# Charges, aromatic rings and strand edges on a DUF3577 protein

A surface of strands and loops poses a problem of compensation: every charged or polar group that a binder covers must give up water, and needs something in return. The target here, a DUF3577 domain-containing protein from Pseudomonadota, offered such a surface to an 86-residue minibinder. All structures and binding outcomes below were computed rather than measured.

Target sequence: MTTTPQTKYFDLHIHGIGYVNRIREVSVKRGENFWACDIAALHGAEDDVQYTRFDCRVSGSEAGKLIKRMHKACQEEKKILIGFKLGDLYTDTFTYESGTKQGETGVSLKARLLFVYWIKVDGVSVYTAPPKTEVGNDVQSETQPLTDPNLTGSGDSTQAAVH

Starting binder: GKYGNLDIYIDKKTTKEELKAIAKEVLKKAGRDYDNLKPDLYQWPPNENELMVGVTYTTKDGELYDLQLFFEDGKLTAFRFHREDR

The predicted pose of the binder on its target:
């Protein structure tokens, strides 16, 4: 086994469940485009759910593939619920420019979407991350289809999907 | 207030074209130029009185902005200009 010294990072992460909105590709002048989304994270009592919005840049490579694939469902206004890991939380403060809040300070919570544990679209599970594997030569990779042929439910007559 | 006479309402039936028109009105009142304006898809959260709609646009000089429109109970209460690539 080749043991490569890994850079150790201090973890300051947020784990939760939330609805994904506003999936968009952000075009930049210099550098590569990136994907962004809003996450309305659930908290509080089940019978009195509260939401906290995070403005997220998608940072993980696998998370990016998953969010990009959800773009169509987002445009179709389907309810996309995910289990998430966020990092690099910071605040973006601003002054409201109009209306009853004019002159008040607003706060946007910004984070990086690092990992997606699972996805449900309109209550139907369409993705579950594989279990974390130990470091080593694990040649068995039979876990997760990234290419569910029907993200909005089965409408394709090609083959029976695995449930 | 400065832009405070924007009496704009939305609901669940408001279309993307209507959101574009709202964004254009806000940009005009703020004296902002734009090229390539595109409202993002949004979802009305079930238990929230507040909703934010983002509209991505570029200026004629190619600078990328996100116009953020804030609604309370369907009424536009605020907006701000945000640089997406900061």
């Amino acid at each position: 086994m080749t043991t490569t010294p890994q850079t150790k990072y201090f973890d300051l992460h947020i784990h939760g469940i939330g609805y994904v909105n506003r999936i968009r590709e952000v075009s930049v002048k210099r550098g590569e485009n990136f994907w962004a989304c809003d996450i309305a994270a659930l908290h509080g009592a089940e019978d009195d759910v509260q939401y906290t919005r995070f403005d997220c840049r998608v940072s993980g490579s696998e998370a990016g593939k998953l969010i990009k694939r959800m773009h169509k469902a987002c445009q179709e206004e389907k309810k996309i619920l995910i289990g998430f890991k966020l990092g690099d939380l910071y605040t973006d403060t601003f002054t409201y420019e109009s209306g009853t809040k004019q002159g008040e300070t607003g706060v946007s919570l910004k984070a990086r979407l690092l990992f997606v544990y699972w996805i449900k679209v309109d209550g139907v599970s369409v993705y579950t991350a594989p279990p974390k594997t130990e470091v080593g030569n694990d040649v068995q990779s039979e876990t997760q289809p990234l290419t569910d042929p029907n993200l909005t439910g089965s409408g394709d007559s090609t083959q029976a999907a695995v449930h | 207030g400065k832009y405070g006479n924007l009496d704009i309402y939305i609901d669940k039936k408001t279309t993307k074209e209507e959101l574009k028109a709202i964004a254009k009105e806000v940009l005009k009142k703020a004296g902002r130029d734009y090229d390539n304006l595109k409202p993002d898809l949004y979802q009305w959260p079930p238990n929230e009185n507040e909703l934010m709609v983002g509209v991505t646009y570029t200026t004629k000089d190619g600078e990328l902005y996100d116009l953020q429109l804030f609604f309370e109970d369907g009424k536009l209460t605020a907006f701000r200009f945000h640089r997406e690539d900061r």

## The polar rim

The L6F/L64E/F81E design, built from the starting binder, was predicted to bind neither more nor less strongly. Binder position 64 traded packing on target Val26 for a hydrogen bond to the Ser27 backbone, while Glu81 put like charge beside target Glu97, where phenylalanine had packed. Gain and cost may have cancelled, and the start remained the working design.

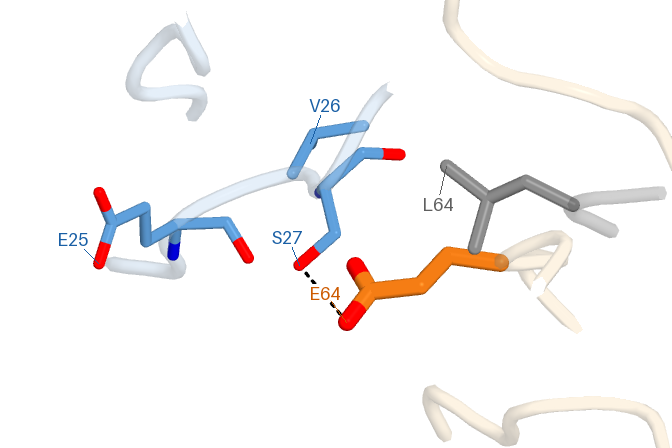
L64E near target Glu25, Val26 and Ser27, with the old side chain gray, the new one orange and target residues blue. These views use one predicted model apiece and draw its polar contacts as dashes; the description keeps to bonds found in a majority of the models.

Given L41Y/G54W/E72W/H82E, binding was expected to diminish, and no reliable pose emerged. Binder Glu72 had formed a salt bridge with target Lys101, which tryptophan cannot do, and His82 had hydrogen-bonded to target Lys110. The bulky rings may also have crowded the interface.

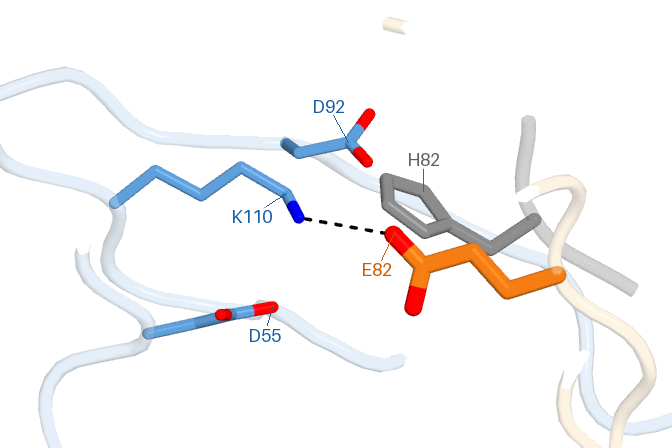
H82E near target Asp55, Asp92 and Lys110.

K16E/T56I/D61E/F70Y was evaluated as neutral for predicted binding. Binder Ile56 gained packing on target Arg24, while position 61 lost its backbone hydrogen bond to target Lys29. Tyrosine at 70 rested on target Tyr96 as phenylalanine had.

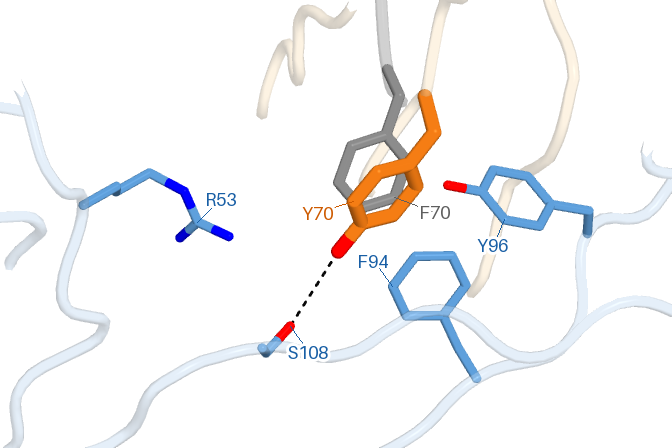
F70Y near target Phe94 and Tyr96.

Against the working design, L41V/E63R tied on predicted affinity. Binder position 41 still only grazed target Glu77. Reversing the charge at 63 removed a salt bridge to target Lys29, suggesting that this pair contributed little.

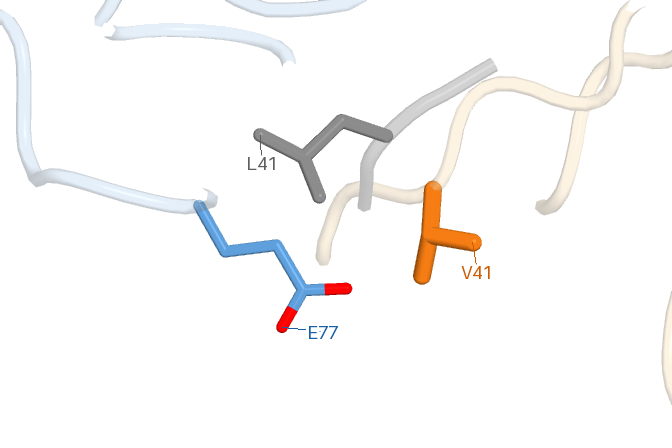
L41V near target Glu77, with the old binder laid onto the new pose.

## The target's arginines and their neighbors

The Q43R/P46L/K60D design was predicted to be a far weaker binder, with no dependable pose. Binder Gln43 and Pro46 had only brushed target Asn21 and Tyr51, and Lys60 had no steady partner, so the old contacts did not explain the result.

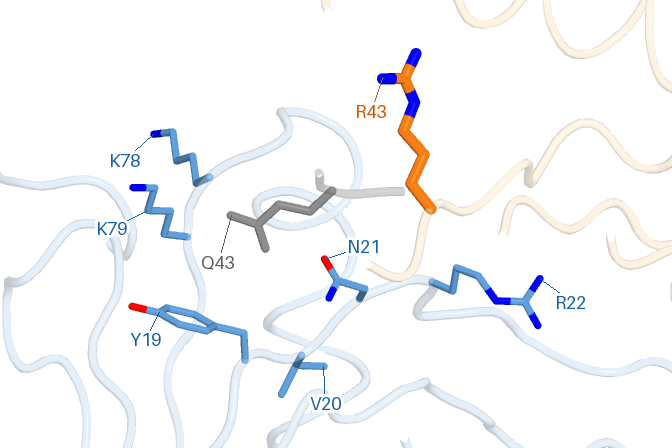
Q43R near target Asn21 and Arg22, with the variant laid onto the earlier pose.

With D61W/T77Q/R80Y/E84R, expected binding fell sharply and the pose became uncertain. Binder Arg80 had paired with target Asp92, and binder Glu84 with target Arg24. The mutations neutralized one partner and reversed the other, a plausible cause of the drop.

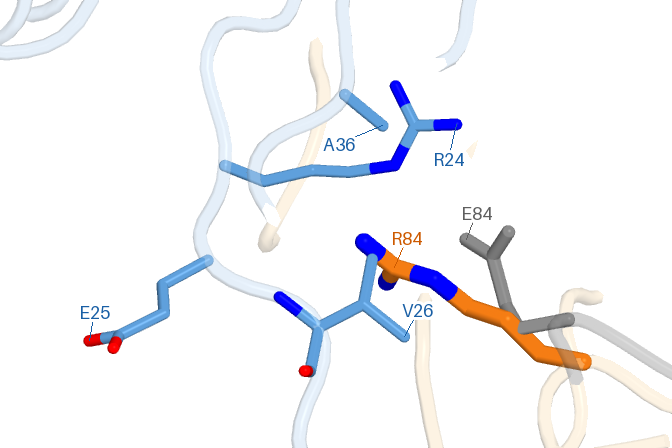
E84R near target Arg24 and Val26, with the variant laid onto the earlier pose.

For N47L/D66F/F81S, the computed verdict was strongly unfavorable, again without a trustworthy pose. Binder Asp66 had bridged to target Arg22, while Asn47 and Phe81 had packed on target Tyr51 and Glu97. Phenylalanine at 66 could not offset the arginine's charge, though any of the three mutations may have contributed.

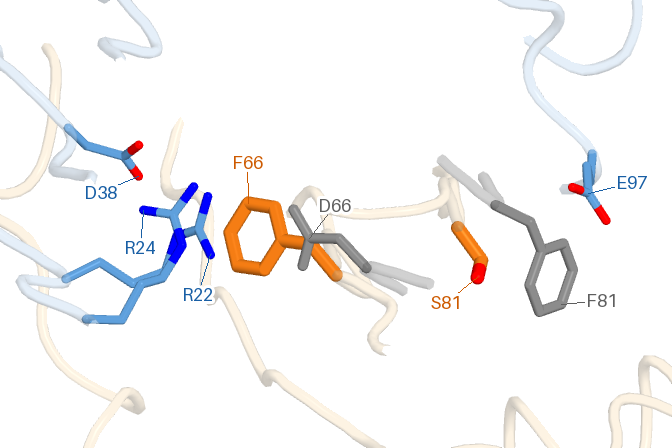
D66F and F81S near target Arg22, Arg24 and Glu97.

## The target's backbone edges

L64Q/T77S won on predicted affinity and became the working design. Where leucine had packed on target Val26, binder Gln64 hydrogen-bonded to the backbone of target Glu25 and Ser27. An amide both donates and accepts hydrogen bonds, which suits an exposed strand edge. Position 77 stayed in light contact with the target's Ser98–Lys101 loop, and neither mutation was tested alone.

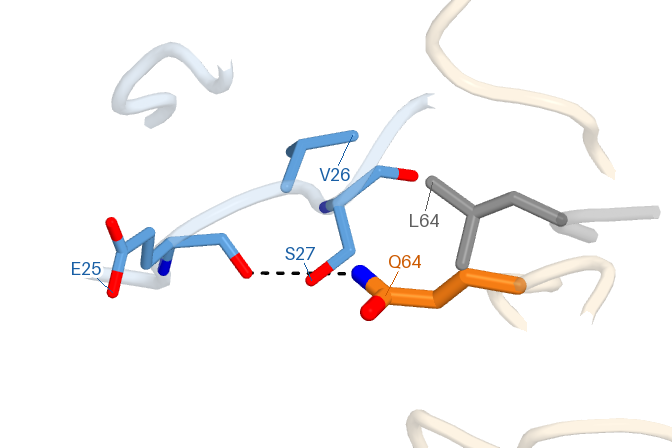
L64Q near target Glu25, Val26 and Ser27.

Built on that design, D40E/Q64K/F70M/E72K was predicted to bind far more weakly and could not be placed reliably. It altered the binder's contacts with target Arg22, the Glu25–Ser27 backbone, and the Phe94 and Tyr96 rings. It also replaced the acidic partner of target Lys101 with another lysine, perhaps turning attraction into repulsion.

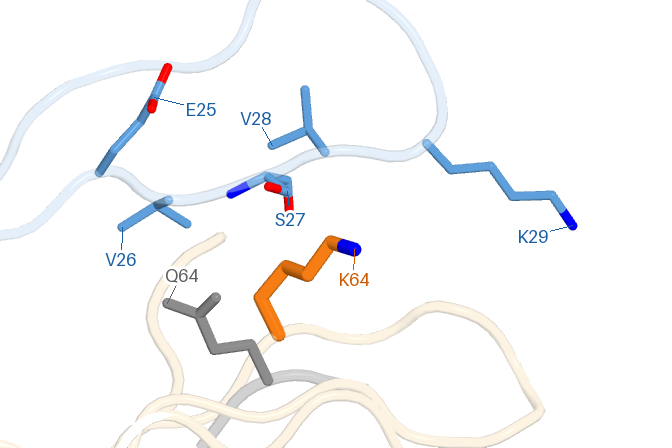
Q64K near target Glu25, Ser27 and Lys29.

Given P39L/P45Y/S77T/F79I, expected binding improved, and this became the working design. Binder Thr77 formed backbone-to-backbone hydrogen bonds with target Thr100 and Lys101, and Ile79 did so with target Glu97, which also gained bonds to binder Lys2 and Tyr3. Both new residues are β-branched and favor extended chains, which may have helped this pairing. Binder Leu39 and Tyr45 made no steady contact.

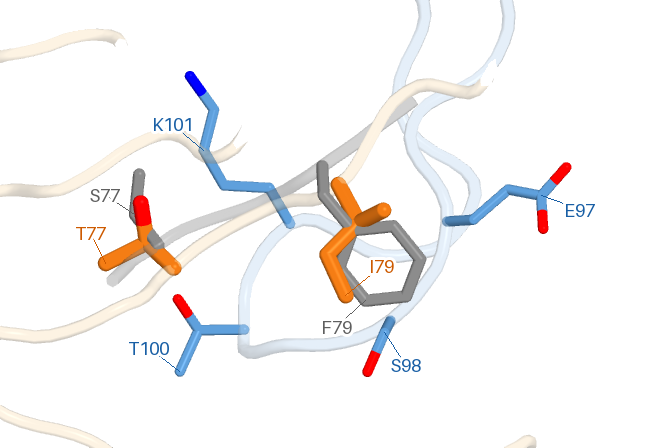
F79I and S77T near target Glu97, Ser98, Thr100 and Lys101.

## Around target Arg22 and the aromatic patch

D40E/Q43R was judged neutral for predicted binding. The longer binder Glu40 reached target Arg22 and hydrogen-bonded to target Gln75, while Arg43 merely skimmed target Asn21. Both mutations had appeared in much weaker designs, so their partners there, or the combinations, were probably responsible.

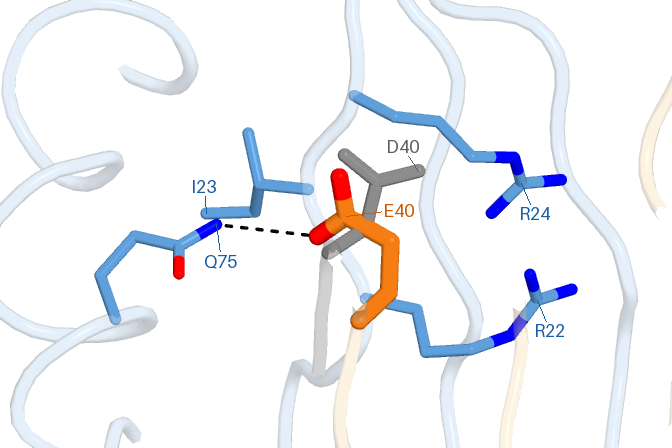
D40E near target Arg22 and Gln75.

Against the working design, Q43L/E63Q/F70L/A78Q lost heavily on predicted affinity, leaving no credible pose. Binder Phe70 and Ala78 had both packed on target Tyr96. Removing the ring from one and enlarging the other may have spoiled that fit, and binder Gln63 also lacked the charge to pair with target Lys29.

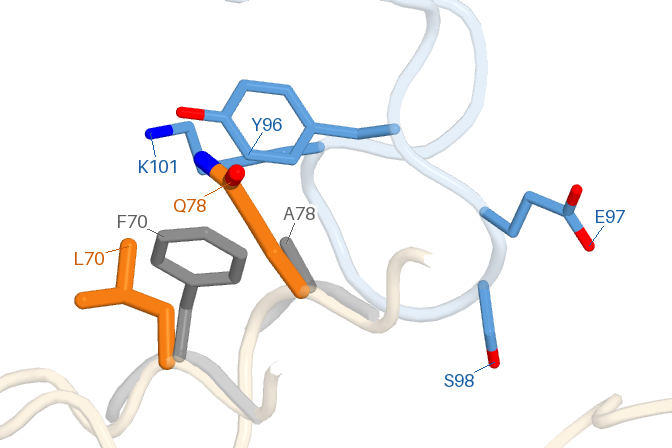
A78Q and F70L near target Tyr96 and Lys101, with the variant laid onto the earlier pose.

The A78F/R80K design was predicted to be a much weaker binder. Binder Phe78 packed on target Phe94 and Tyr96, and Lys80 kept the bridge to target Asp92 but left Phe94. The pose shifted, and binder Lys2 and Tyr3 lost their bonds to target Glu97. The large ring may have pushed the binder out of register.

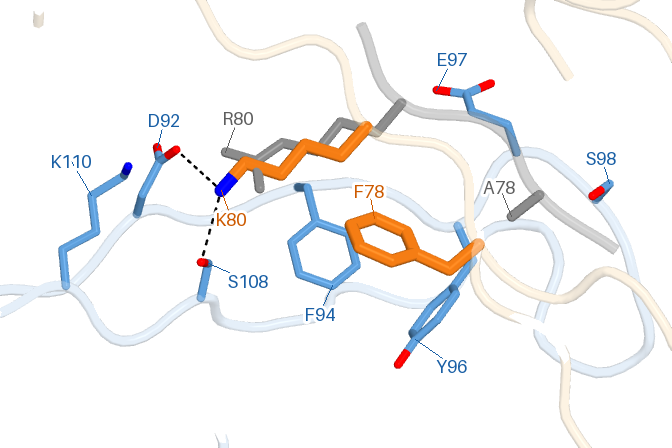
R80K and A78F near target Asp92, Phe94, Tyr96 and Glu97.

## Target Lys101, Lys110 and nearby partners

With K2Q/E72Q/D85Q, expected binding diminished. Binder positions 2 and 72 lost their salt bridges to target Glu97 and Lys101, and neither glutamine found a steady partner. Position 85 remained marginal. Glutamine has nearly the shape of glutamate, which suggested that charge mattered at 72.

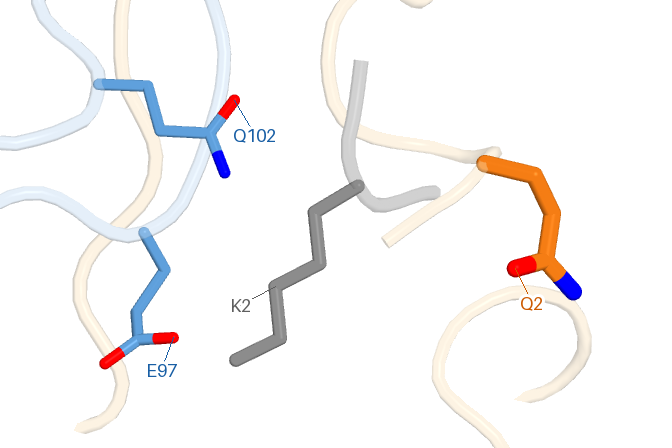
K2Q near target Glu97 and Gln102.

For T77S/A78G/H82E, the predicted effect was favorable, and the working design took on all three mutations. Binder Gly78 gave up packing on target Tyr96, but Ser77 kept its backbone bonds and Leu76 added one to target Thr100. Removing the methyl at 78 may have let the chains draw closer. Binder Glu82 turned a hydrogen bond with target Lys110 into a salt bridge, despite lying near target Asp55 and Asp92. The Lys2 bridge to target Glu97 was lost.

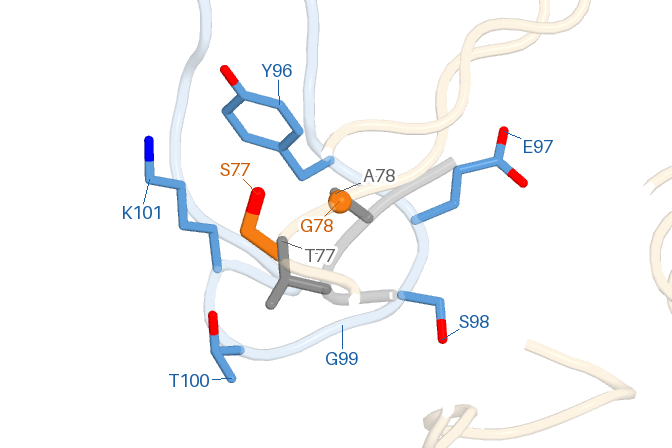
T77S and A78G near target Tyr96, Gly99, Thr100 and Lys101.

## The flanking loop and the Phe94 pocket

L41I/R80K lost to the working design on predicted affinity. Binder Ile41 abandoned the packing that leucine had made on target Cys74 and Gln75. Binder Lys80 lay on target Phe94 and hydrogen-bonded to target Ser108, but no longer bridged to Asp92. Arginine's broad, flat guanidinium may serve the acid and the ring together better than lysine can.

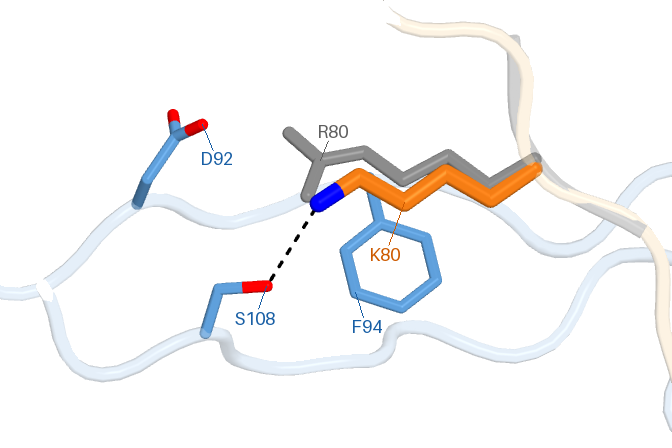
R80K near target Asp92, Phe94 and Ser108.

The Q64K/F70Y design was predicted to be neither stronger nor weaker than the working design, which was kept. Binder Tyr70 preserved the packing on target Phe94 and Tyr96. Binder Lys64 lost glutamine's backbone hydrogen bonds, and Glu63 left target Lys29, but new contacts from binder Leu41 and Tyr45 may have compensated.

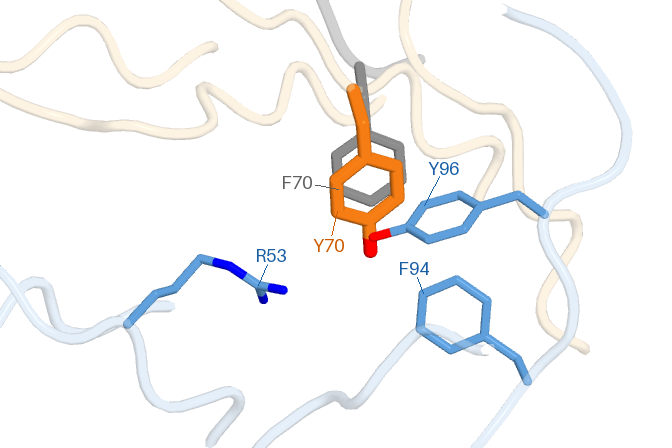
F70Y near target Arg53, Phe94 and Tyr96.

## What the site asks of a binder

The best design carried P39L/P45Y/L64Q/T77S/A78G/F79I/H82E. It was predicted to bind far better than the start, with a confidently modelled interface.

Final binder: GKYGNLDIYIDKKTTKEELKAIAKEVLKKAGRDYDNLKLDLYQWYPNENELMVGVTYTTKDGEQYDLQLFFEDGKLSGIRFEREDR

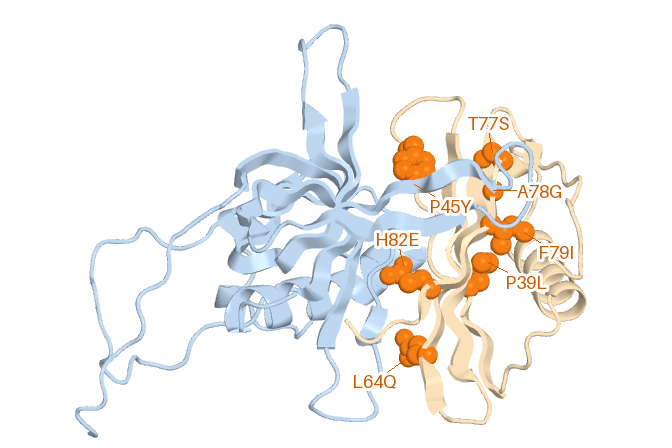
The final complex, with the target pale blue, the binder pale orange and the side chains that differ from the start as orange spheres.

The predictions favored a binder strand, positions 76–79, pairing through its backbone with the target's Glu97–Lys101 segment. Serine and threonine both served at 77, isoleucine suited 79, and 78 did best small. An aromatic ring at binder position 70, phenylalanine or tyrosine, covered target Tyr96 and Phe94. Glutamine at 64 matched the target's Glu25–Ser27 backbone, although it was not indispensable.

Around this core, the predictions favored complementary charges: binder Arg80 against target Asp92, and binder Asp66, Glu72, Glu82 and Glu84 against target Arg22, Lys101, Lys110 and Arg24, respectively. The binder's Glu63 pair with target Lys29 appeared expendable.

The changes to avoid were bulk at binder position 78, loss of the ring at 70, any of the tested replacements for Arg80, lysine included, and loss of the acid at 66, 72 or 84. Because mutations always came in groups, these preferences remain inferences, best supported at 72 and 80, where three designs each agreed.